Target, a transporter from Campylobacter (possibly a single domain of it): MNILKGYFSSLQNEGDILSVKIDVLGVEFSVLMLDFSSFDFGGELELIFKEHELCFANLGANLSVENCFEARICRIKKGHILWHIFFKFKHFELGSIVDAKKGEELDLKIGQNKLCFVKANDITLRKTNV

Starting design, a 69-residue minibinder: KTEKEKLQEAYDIALRERHEYGISLVIETRAIQNSPESSEEEKREAREELAAFRKEYKAFFKEYERVQQ

The binder met the target with two helices. On helix 1, D12, R16 and R30 formed salt bridges with target R126, E53 and E14, respectively, while I23 and V26 lay against the surface around target D16, I17 and L34. Binder E20 sat near target E53 and D122. On helix 2, F53, R54, Y57 and K58 gathered around F36 in a target loop. Y57 also reached target L34, R54 paired with target D16, and F61 rested on target S37 and F39.

All structures here were computed, and every effect on binding is a prediction drawn from them, not a measurement. Each variant carried one or more binder mutations and was compared with the reference, the best design up to that point.

Within the binder, the Y57L+F61Y change decreased predicted affinity for the target. The variant could not be placed reliably, so its new contacts were unknown. Leucine removed the ring that had covered target L34 and F36, and tyrosine added a hydroxyl to the ring beside target S37 and F39. Either mutation could have disturbed the packing of helix 2, and the starting design remained the reference.

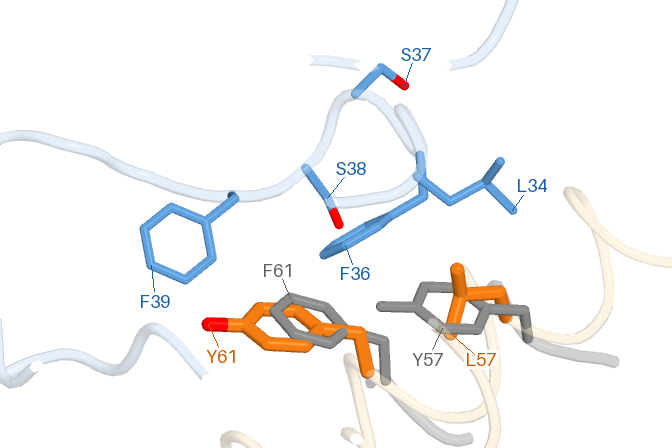
Y57L+F61Y, with old side chains in gray, new ones in orange, and target L34, F36, S37, S38 and F39 in blue. The close-ups each come from a single predicted structure, whose polar contacts are dashed; the description keeps to bonds found in a majority of the models.

With K58E, the binder was predicted to grip the target about the same. Glutamate leaned on target F36 as lysine had, and binder R54 gained a hydrogen bond to the backbone of target D35. The sign of the charge at this helix 2 position apparently mattered little, and the mutation was not kept.

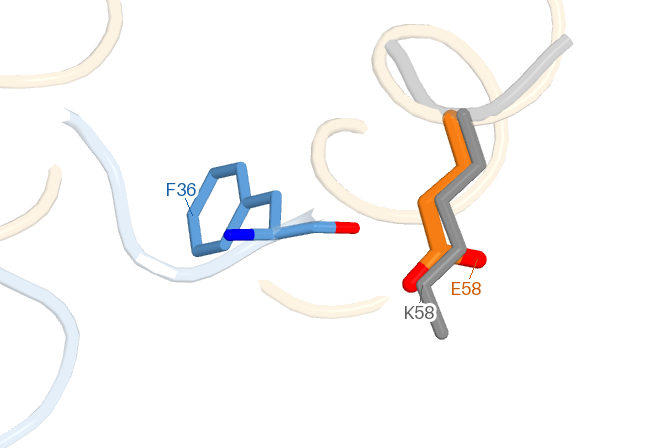
K58E beside target F36.

The computed verdict on Y57F was essentially unchanged binding. Phenylalanine preserved the packing against target L34 and F36, suggesting that the tyrosine hydroxyl was dispensable. Binder H19 picked up contact with target M33 and L34, and binder Q68 a backbone hydrogen bond to target N129, without evident benefit. Y57 stayed.

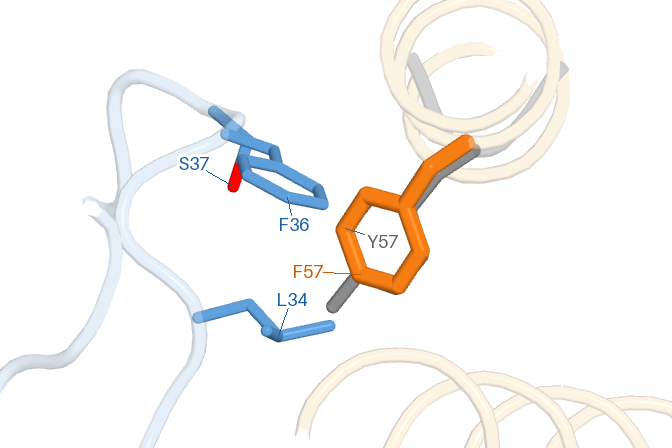
Y57F with target L34, F36 and S37.

For G22Q, binding was expected to fall sharply. The glycine, on helix 1, had only grazed target L34, and the glutamine variant gave no dependable bound arrangement. A likely reading is that the helix passed too close to the target here to accommodate a long side chain, so a residue with almost no contact can still matter. G22 was retained.

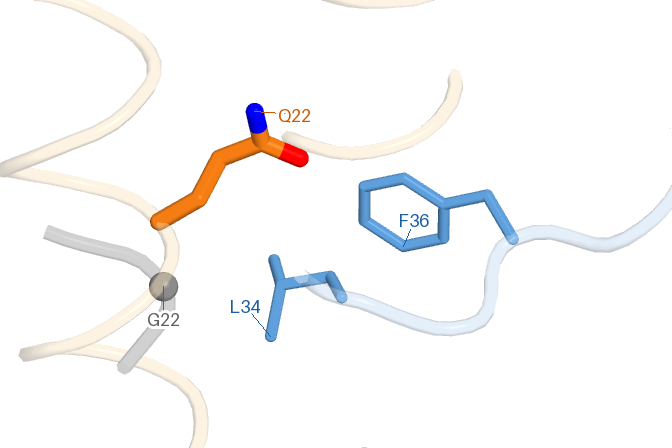
G22Q near target L34 and F36.

R16K left predicted binding about level with the reference. On helix 1, lysine reproduced the arginine's salt bridge with target E53, its hydrogen bond to the backbone of target D122 and its packing against target K50. The close approach to the positive charge of K50 disappeared, but so did a hydrogen bond from binder R30 to the backbone of target E14. The reference did not change.

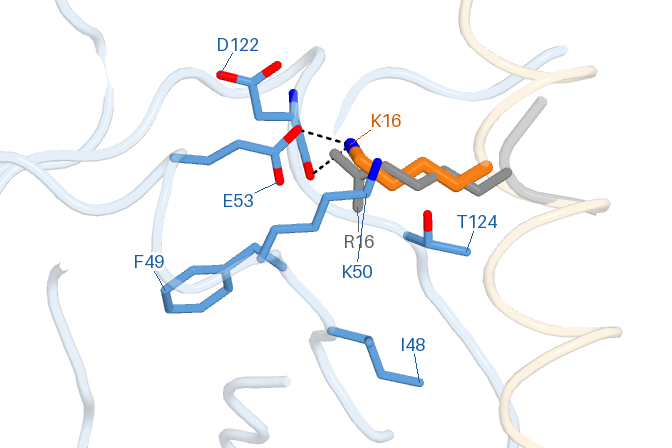
R16K among target I48, K50, E53, D122 and T124.

The H19K change increased the binder's modeled affinity for the target. Histidine, midway along helix 1, had scarcely reached target M33 and L34. Lysine lay against target L34 and N121 and formed hydrogen bonds to the backbone of target L32, N121 and I123. Its flexible chain plausibly delivered an amino group to carbonyls that the shorter histidine could not reach. Binder Q8, I13 and I23 also gained contact with target R126, M1 and L32, respectively. This variant became the reference.

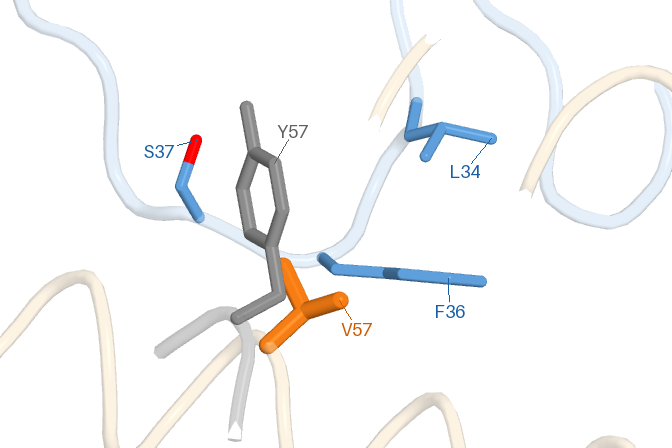
Y57V with target L34, F36 and S37.One step before H19K, Y57V had been tried on the starting design, and with it the binder was predicted to grip the target worse. No reliable placement emerged. Valine is short and a poor helix former, and it probably could not span target L34 and F36 as tyrosine and phenylalanine did. Y57V was dropped, so the reference carried H19K alone.



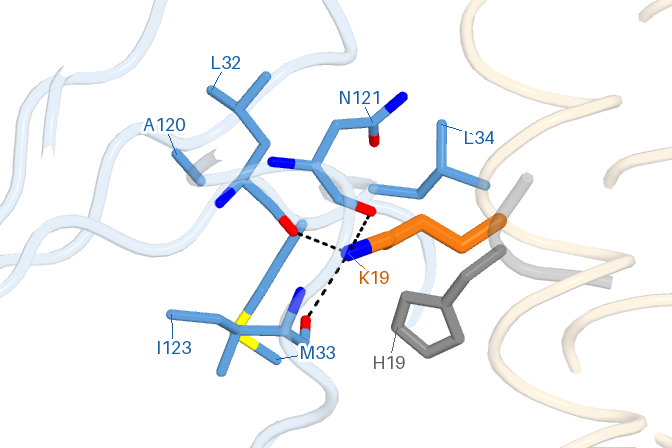
H19K with target L32, M33, L34, N121 and I123.

The computed verdict on R16E+K19T was roughly unchanged binding. E16 formed a salt bridge with target K50 and touched target D122, but sat close to the negative charges of target E53 and D122. T19 kept contact with target L34 and lost the lysine's backbone hydrogen bonds. One mutation may have offset the other, or those bonds may have mattered less than they appeared to. Neither mutation was kept.

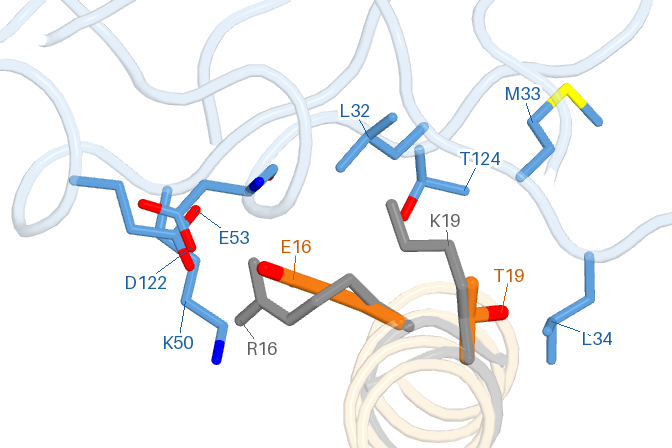
R16E+K19T with target L32, L34, K50, E53 and D122.

For K58Q, binding was expected to rise. Glutamine still packed against target F36 and added a hydrogen bond to its backbone. Neither lysine nor glutamate had made that bond, which makes it the likeliest source of the gain. K58Q joined H19K in the reference.

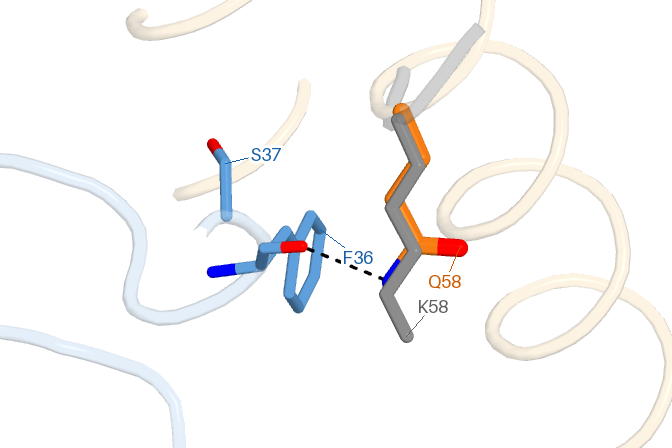
K58Q beside target F36 and S37.

R54K held predicted binding about steady. Lysine stayed against target F36 but gave up the arginine's salt bridge with target D16. That charge pair on helix 2 seemed to contribute little, as is common where water competes for both partners. The reference kept R54.

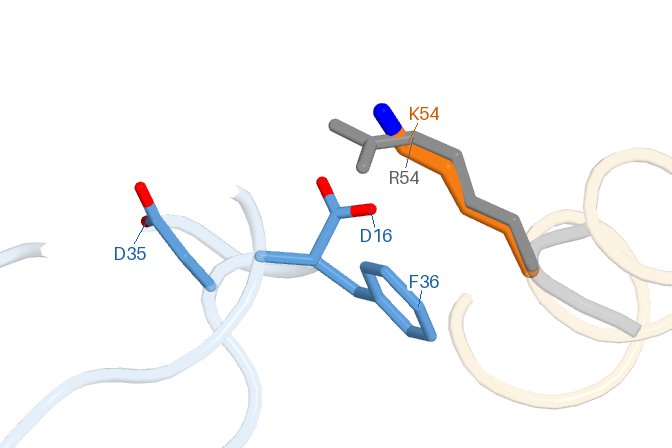
R54K with target D16, D35 and F36.

Within the binder, the Y57E change greatly decreased predicted affinity. Glutamate touched target F36 but no longer L34. On the other helix, binder E9 and I13 came away from target M1, and binder D12 stopped packing against target R126. A carboxylate is costly to bury against nonpolar side chains, and the distant losses suggested that the whole binder had shifted. The variant was set aside.

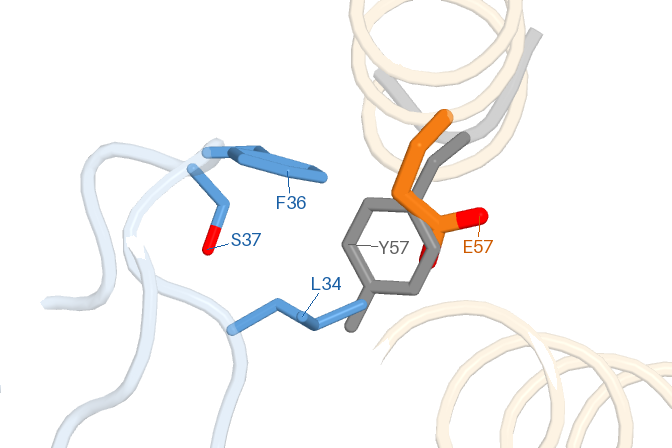
Y57E with target L34, F36 and S37.

With D12T+E20L, the modeled grip on the target was about the same. T12 traded the salt bridge with target R126 for packing against target I48 and T124. L20 removed a negative charge near target E53 and D122 and touched target N121. Elsewhere, binder R16 packed against target E53 and binder Q68 hydrogen-bonded to target R126, while binder I23 lost target L32. The contacts did not explain the lack of a net gain, and neither mutation was carried forward.

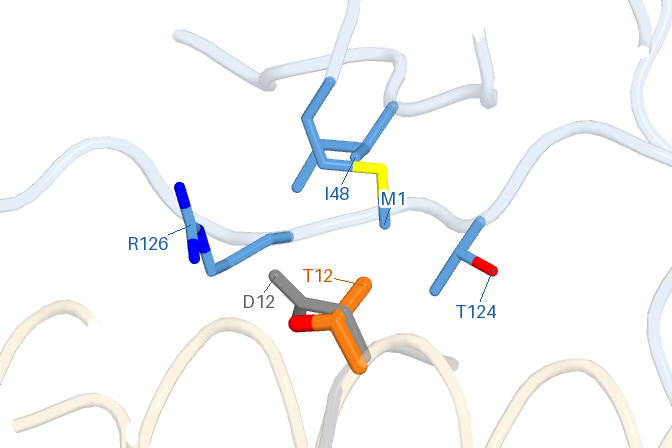
D12T with target M1, I48, T124 and R126.

The predicted verdict on Q8W was reduced binding. Glutamine, early in helix 1, had rested on target R126, whereas tryptophan found no lasting contact. Binder D12 and Q68 also lost their packing against R126, so the bulky ring may have unsettled that end of the interface. Q8 stayed.

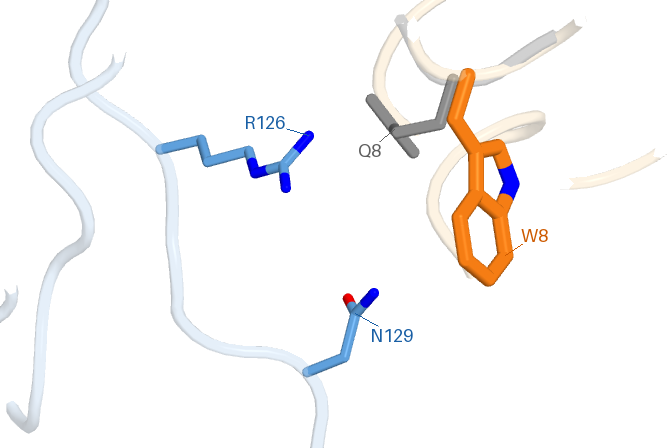
Q8W near target R126 and N129.

For R30M+F53D, binding was expected to fall steeply, and the variant had no trustworthy position on the target. Methionine could not supply the salt bridge and backbone hydrogen bond that R30 had made with target E14. Aspartate put a charge where the F53 ring had met target F36. Both losses were plausible causes, but their shares could not be separated. The pair was discarded.

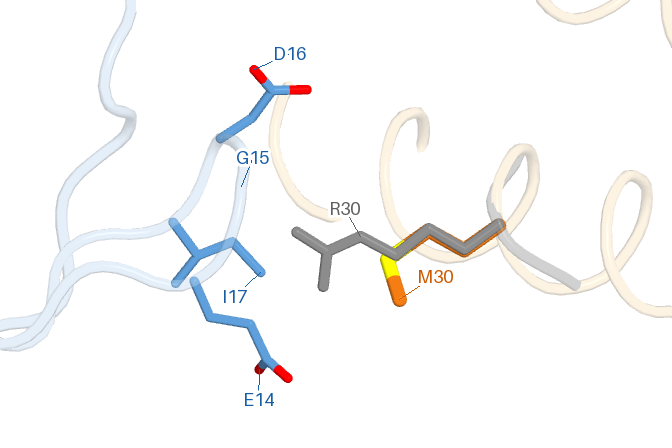
R30M, laid onto the earlier design's pose, with target E14, G15, D16 and I17.

D12I improved predicted binding over the reference. Isoleucine gave up the aspartate's salt bridge with target R126 and settled against target I48 and T124. On helix 2, Y64 gained packing against target T124 and a hydrogen bond to the backbone of target L125, and Q68 bonded to target R126. A fully nonpolar side chain probably suited this strand surface. Threonine had reached the same residues without a gain, though it is smaller, more polar and was tried only alongside E20L. D12I entered the reference.

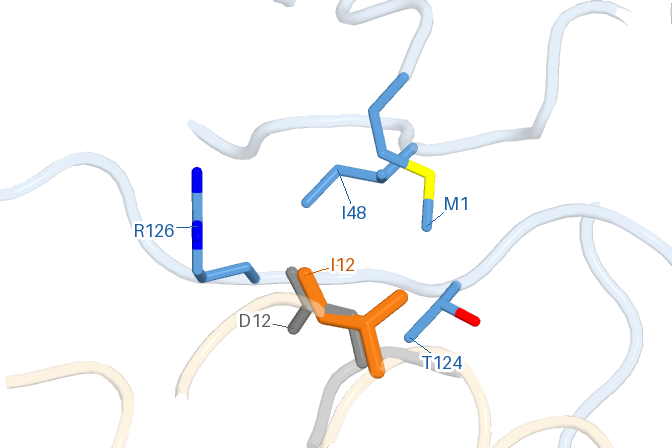
D12I with target M1, I48, T124 and R126.

The F61L change decreased the binder's computed affinity. Phenylalanine had covered target S37 and F39, while leucine merely brushed S37. Binder Y64, a helical turn away, lost its hold on target T124 and L125, although binder I12 gained target M1. Leucine apparently lacked the reach of the ring, and F61 was retained.

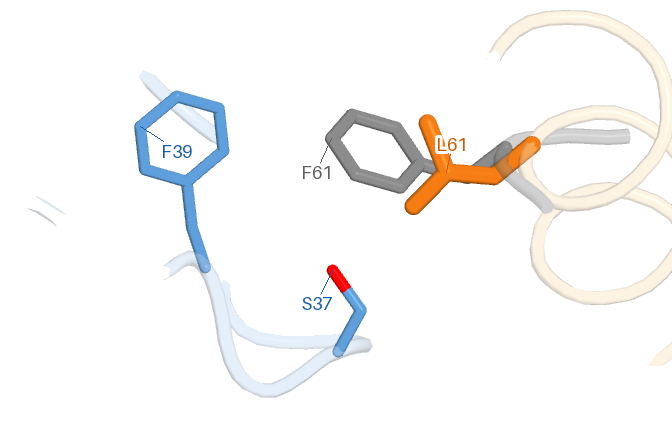
F61L beside target S37 and F39.

With R16N+E20N, the binder was predicted to grip the target better. N16 lost the salt bridge with target E53, but removed a positive charge near target K50 and hydrogen-bonded to target T124. N20 removed a negative charge near target D122, packed against target N121 and bonded to both its side chain and backbone. Binder I12 gained target M1, while binder I13 lost target K50. Neutral amides seemed to suit this patch of mixed charge, although neither mutation could be credited alone. Both were kept.

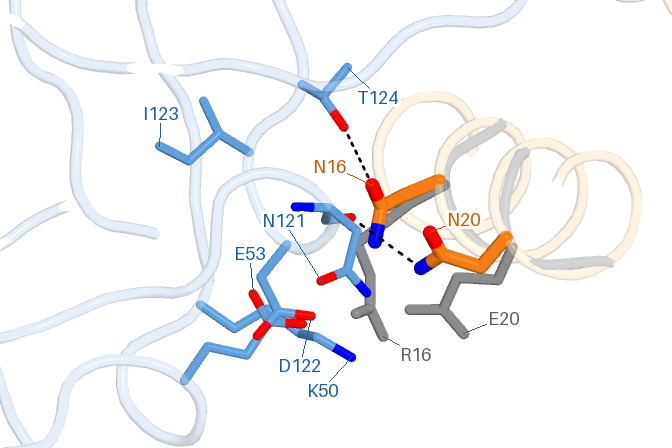
R16N+E20N with target K50, E53, N121, D122 and T124.

The best design overall was D12I+R16N+H19K+E20N+K58Q, which had a confidently modeled interface and was predicted to bind far better than the start. Its sequence: KTEKEKLQEAYIIALNERKNYGISLVIETRAIQNSPESSEEEKREAREELAAFRKEYQAFFKEYERVQQ

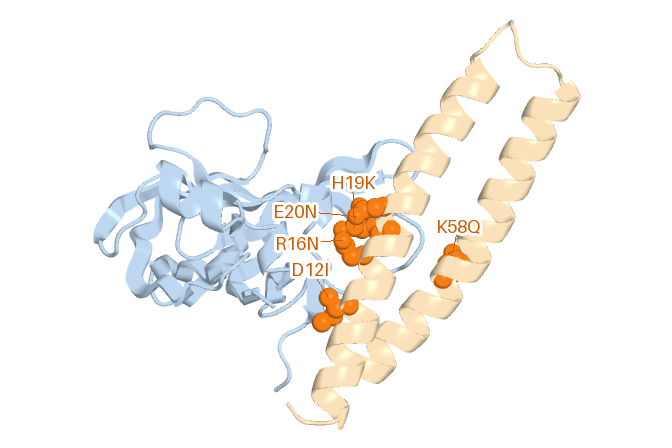
The whole final complex, with the target in pale blue, the binder in pale orange and the side chains that differ from the start as orange spheres.

On helix 2, the predictions favored aromatic packing against target L34, F36 and F39: tyrosine or phenylalanine at binder position 57 and phenylalanine at 61, with F53 alongside. Glutamine was preferred at 58, where it reached the target backbone, and either arginine or lysine served at 54.

On helix 1, they favored isoleucine at 12 against target I48 and T124, lysine at 19 within reach of the target backbone, and asparagines together at 16 and 20 for hydrogen bonds to target T124 and N121. Binder I23 and V26 supplied further packing, and R30 kept its salt bridge with target E14, though none of these was varied alone. The salt bridges from binder positions 12, 16 and 54 appeared replaceable.

The predictions argued against small or charged residues at binder position 57, leucine at 61, tryptophan at 8, a long side chain in place of G22, and giving up R30 and F53 together.